The target was a Zn-ribbon domain-containing OB-fold protein from Haloarchaeobius: MSRASAHPGYDDFLDAIDADAGYYLHCQSGHGVVPPARRCPVCGDVELEKRQLPETGVLEDVTTIHVAPTAFEGAAPYHVGLARFGSVTVTGRVRGLDDAETATGTDVVPSAEPAASGDARLLVLRPTE

The starting design was an 86-residue minibinder: SRLRRLLRRLKRKIREALRRSKMSDEEFKRFVREEFRESARRYPEYREEFERIYDAIEEYLEDDMEYSIIFVFQQIQNAIDYLRNQ

The site spanned target strands bearing I65, V80 and T89 to R93, along with loops around P35, P41 and A116. The binder lay against it mainly through helix 4, flanked by helices 1 and 3. All structures and effects on binding described here were computed, not measured.

## Variant 1: position 52

R to L at position 52, in helix 3, was predicted to be tolerated, with little change. Leucine gave up a hydrogen bond to the backbone of target V42 but extended the packing from P41 and V42 to C43 and G44, perhaps an even trade. The starting design remained the running best.

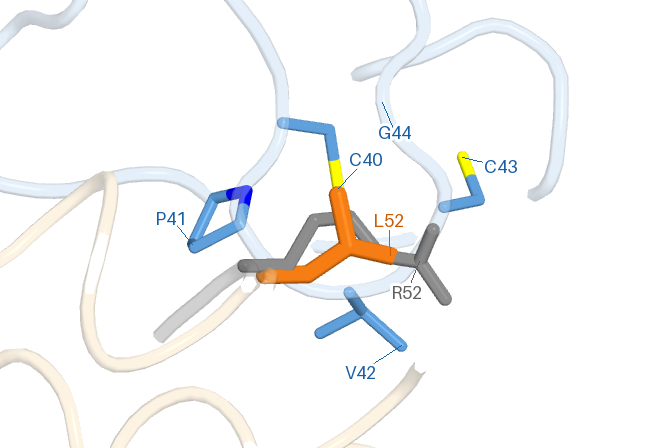
R to L at position 52 beside target C40 to G44, with the old side chain gray, the new one orange and target residues blue. Here and below, any dashes link polar atoms that lie close in one sampled model; the text counts only contacts that most of the models share.

## Variant 2: position 64

D to P at position 64, in the loop before helix 4, was computed to be favorable and became the running best. Both residues only grazed target S117, while neighboring binder D63 gained a hydrogen bond to target H7. Proline restricts the backbone and may have steadied the loop.

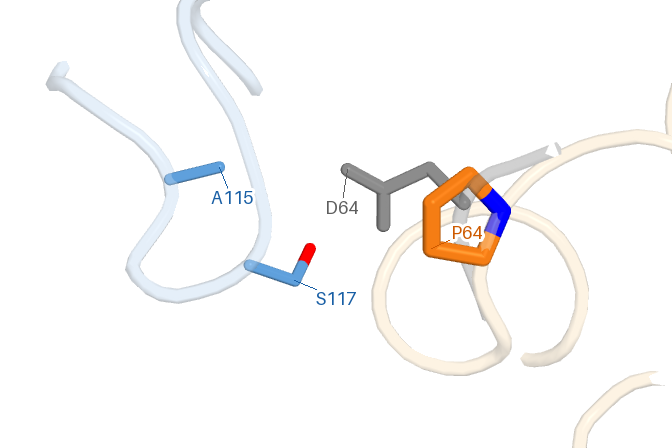
D to P at position 64, near target A115 and S117.

## Variant 3: positions 23, 66 and 81

M to Q at position 23, E to V at position 66 and D to H at position 81 together gave a large predicted loss. Binder Q23, in a loop, gained a backbone hydrogen bond to target T70. In helix 4, however, V66 and H81 gave up salt bridges to target R93 and R84, respectively. These were plausible costs, though no edit could be blamed individually.

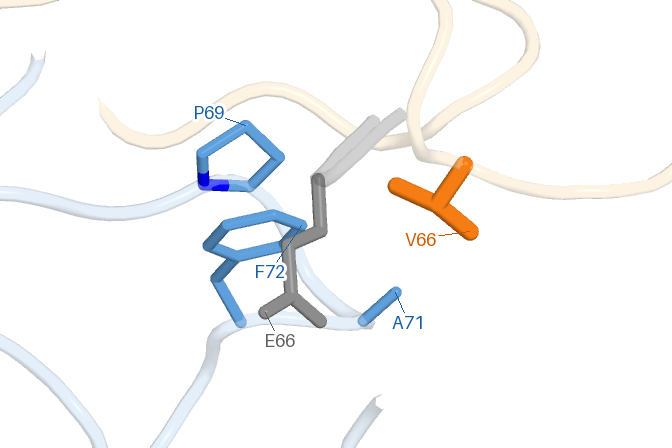
E to V at position 66, near target P69, A71 and F72, with the old binder overlaid on the new pose.

## Variant 4: position 63

D to L at position 63 was favored by the calculation and joined P64 in the running best. This loop residue lost its hydrogen bond to target H7 but still packed against it. Leucine may have covered the ring without the cost of stripping water from a charge.

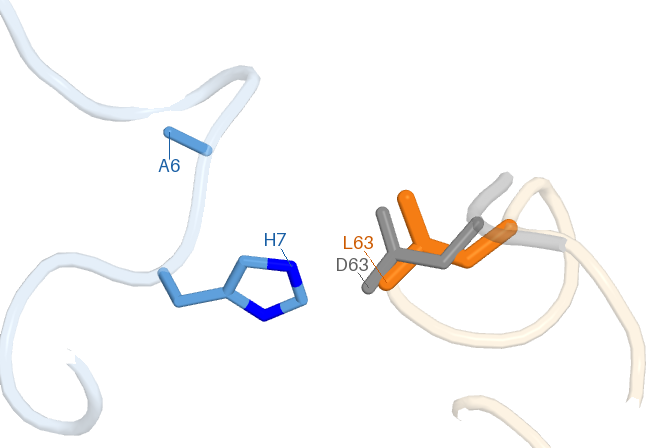
D to L at position 63, beside target A6 and H7.

## Variant 5: position 63

L to M at position 63 was disfavored by the calculation. Methionine touched target A4 instead of H7, suggesting that the fit of branched leucine mattered beyond its nonpolar character.

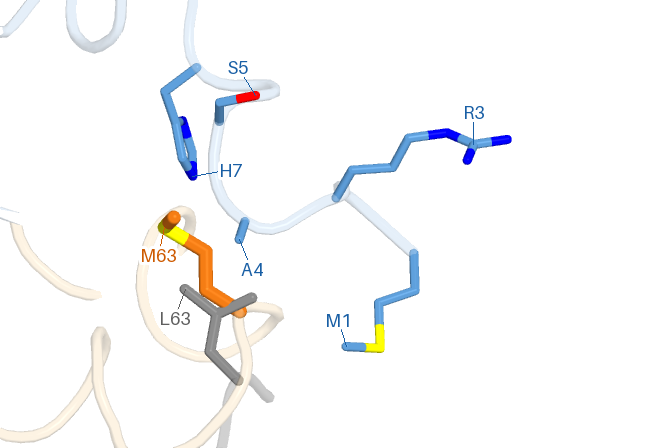
L to M at position 63, near target A4, S5 and H7.

## Variant 6: position 71

F to I at position 71, in helix 4, was expected to hurt. Phenylalanine had packed against target Y10 and P35, whereas isoleucine reached only P35. The smaller side chain probably left an aromatic patch uncovered.

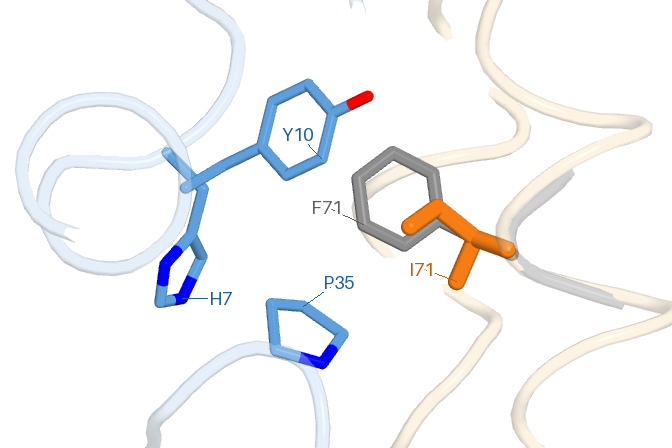
F to I at position 71, with target H7, Y10 and P35.

## Variant 7: position 82

Y to M at position 82, late in helix 4, was computed to be unfavorable. Methionine kept the contact with target H31 and added V42. Elsewhere, binder R52 and D81 lost hydrogen bonds to the target backbone, which may have outweighed the added packing.

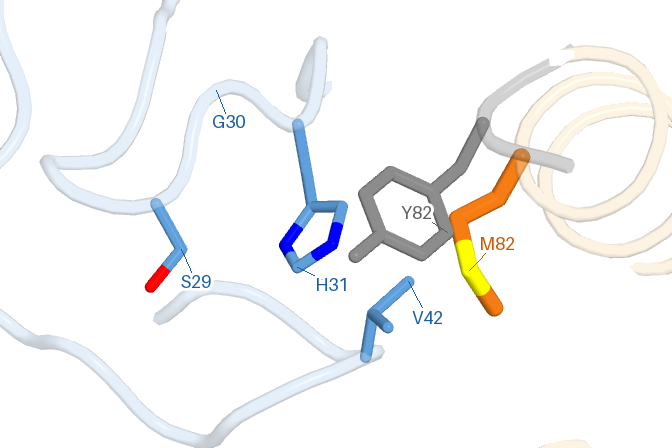
Y to M at position 82, near target H31 and V42.

## Variant 8: position 77

Q to Y at position 77, in helix 4, brought a predicted loss. Glutamine had rested against target L82 and T89, but tyrosine touched only L82. A rigid ring may have fitted these strands poorly.

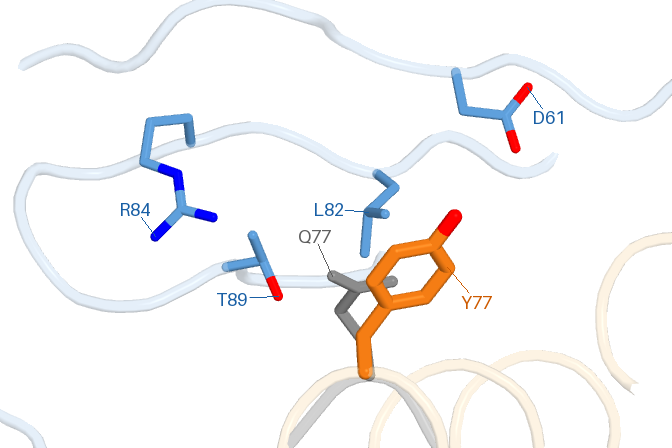
Q to Y at position 77, with target L82, R84 and T89.

## Variant 9: position 22

K to F at position 22, in the loop after helix 1, was predicted to be damaging. Lysine had lain along target H66, V67 and A68, and phenylalanine lost A68. A flexible chain perhaps followed this loop better.

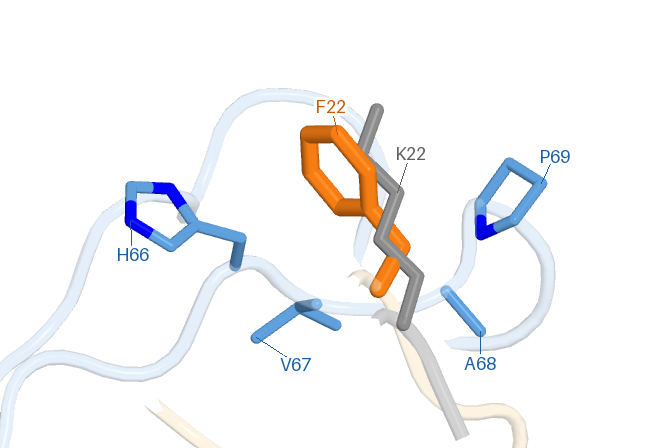
K to F at position 22, beside target H66 to P69.

## Variant 10: position 22

K to I at position 22 was disfavored by the calculation. Isoleucine kept target V67 and A68 but lost H66. Neither nonpolar replacement spanned the whole stretch, suggesting that lysine's reach was useful.

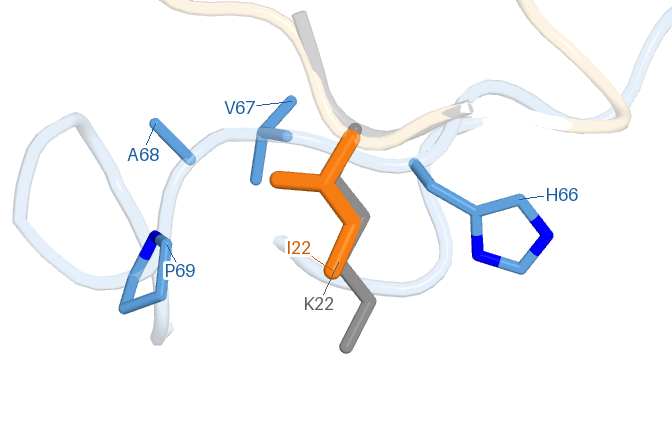
K to I at position 22, alongside target H66 to P69.

## Variant 11: position 77

Q to W at position 77 was predicted to be severely damaging. Tryptophan packed against target L82 and T89 and even formed a hydrogen bond with T89, but binder D81 lost its bond to that residue's backbone. As with tyrosine, bulk may have been the problem.

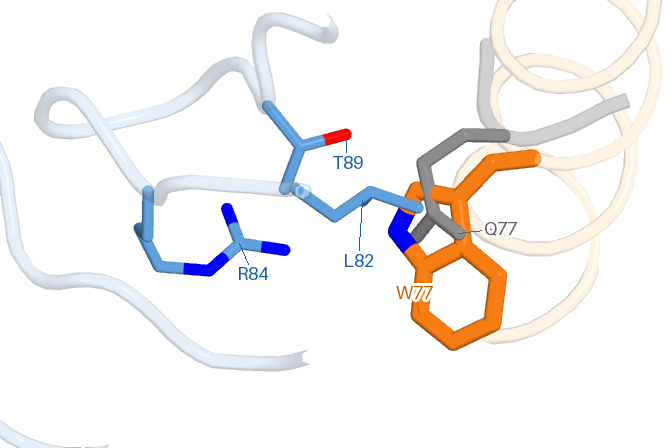
Q to W at position 77, near target L82, R84 and T89.

## Variant 12: position 64

P to D at position 64, restoring the original residue, was computed to be unfavorable. The faint contact with target S117 was unchanged, consistent with proline acting through loop shape.

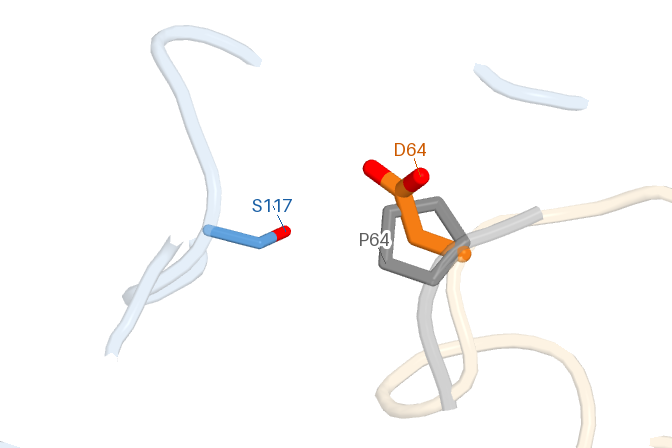
P to D at position 64, near target S117.

## Variant 13: positions 52, 66 and 84

R to M at position 52, E to D at position 66 and R to H at position 84 were strongly disfavored by the calculation. Binder M52 lost its hydrogen bond to target V42, and H84, in helix 4, withdrew from the like-charged target R84. The shorter binder D66 kept the salt bridge to target R93 but lost hydrogen bonds to A116 and S117. Reach may therefore have mattered, although the edits were not separated.

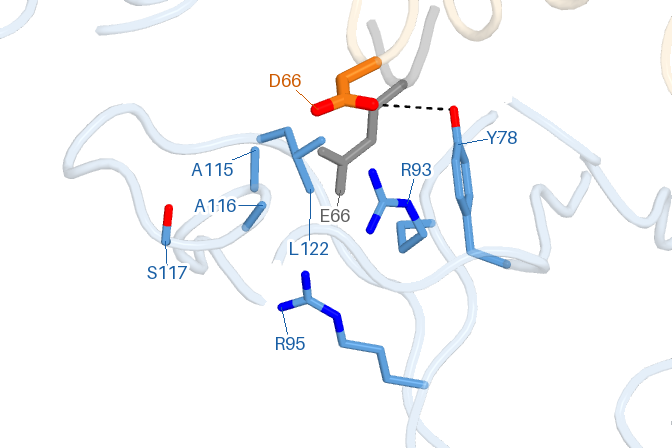
E to D at position 66, with target Y78, R93, A116 and S117.

## Variant 14: position 66

E to L at position 66, made alone, produced a large predicted loss. Leucine packed against target F72, Y78 and L122 but could replace neither the salt bridge to R93 nor the hydrogen bonds to A116 and S117. That polar network was probably worth more than nonpolar contact.

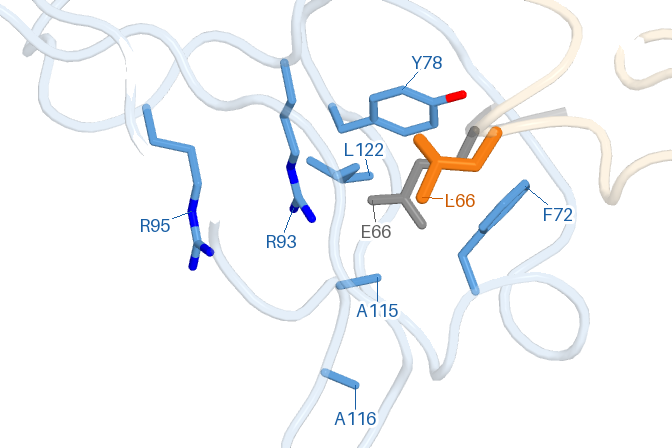
E to L at position 66, among target F72, Y78, R93 and L122.

## Variant 15: position 59

E to Y at position 59, in helix 3, was expected to hurt badly. Glutamate had held no persistent target contact, and tyrosine gained one with target A6. Binder K11 lost a salt bridge to target D61, but the contacts did not readily explain so large an effect.

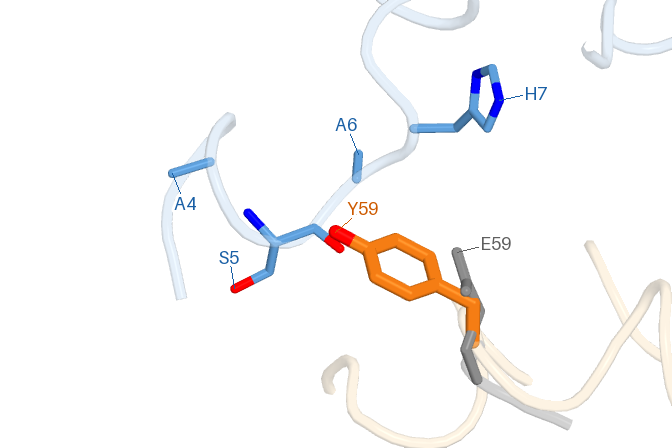
E to Y at position 59, near target A4 to H7.

## Variant 16: position 66

E to W at position 66 was computed to be highly unfavorable. Tryptophan touched target F72, A115 and L122 but lost glutamate's salt bridge and hydrogen bonds. Extra surface apparently could not replace a well-placed carboxylate.

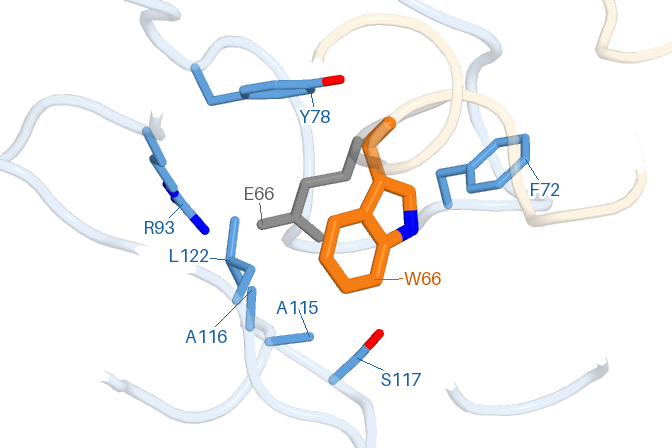
E to W at position 66, among target F72, R93, A115 and L122.

## Variant 17: position 73

F to Y at position 73, in helix 4, gave a predicted loss. Tyrosine kept the contact with target L82, added packing against T63 and V80, and formed a hydrogen bond with T63. Burying the hydroxyl may have been costly, and binder K11 again lost its salt bridge to target D61.

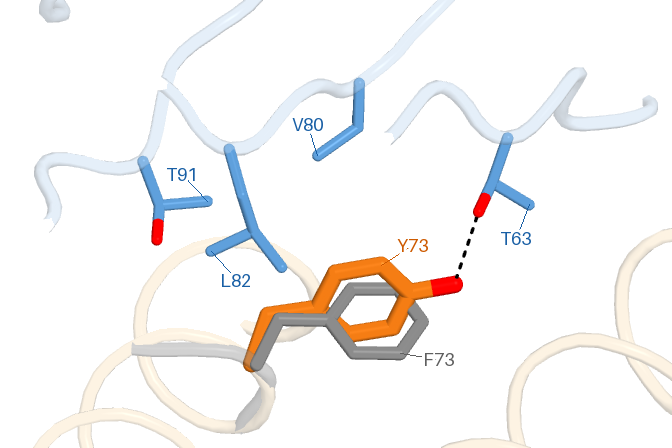
F to Y at position 73, with target T63, V80 and L82.

## Variant 18: positions 55, 56 and 82

D to E at position 55, A to E at position 56 and Y to I at position 82 were predicted to be advantageous, and all three were kept. In helix 3, E55 made no lasting contact, E56 gained a hydrogen bond to the backbone of target R38, and E59 formed a salt bridge with R38. Binder I82 packed against target P41 and V42 as well as H31. Either patch could have contributed.

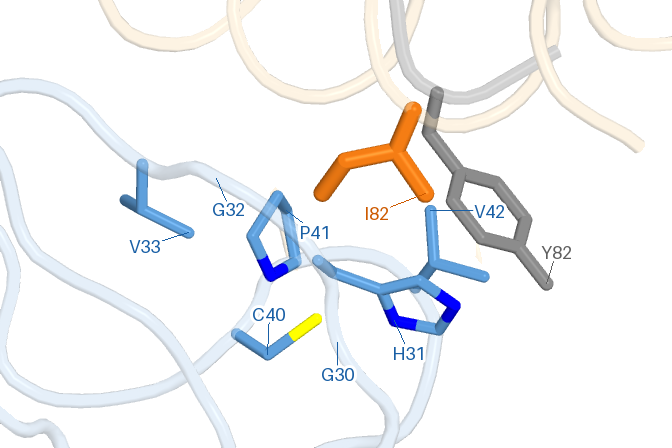
Y to I at position 82, with target H31, P41 and V42.

## The final design

Variant 18 was the best overall, a large predicted gain over the start, with a confidently modelled interface. It carried E55, E56, L63, P64 and I82: SRLRRLLRRLKRKIREALRRSKMSDEEFKRFVREEFRESARRYPEYREEFERIYEEIEEYLELPMEYSIIFVFQQIQNAIDILRNQ

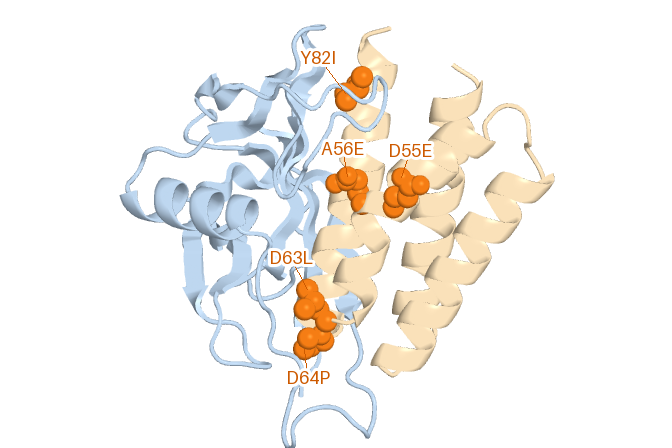
The final complex, with the target pale blue, the binder pale orange and side chains changed from the start as orange spheres.

## What this target wants from a binder

The predictions favored an interface carried by helix 4. The clearest preference was glutamate at binder position 66, reaching target R93, A116 and S117. Phenylalanine was preferred at 71, against target Y10, and at 73, while glutamine suited 77. Binder I69 and I70 supplied nonpolar packing on the strands, and Q74, N78 and D81 bonded to the target backbone, though none was tested alone.

Around this core, the calculation favored lysine at binder position 22, leucine at 63 and proline at 64, and accepted arginine or leucine at 52. Glutamates at 56 and 59 near target R38, with isoleucine at 82, belonged to the best combination.

The predictions argued against nonpolar residues at 22 or 66, large rings at 59 or 77, tyrosine at 73, and methionine at 63 or 82. Added contacts alone did not ensure better predicted binding.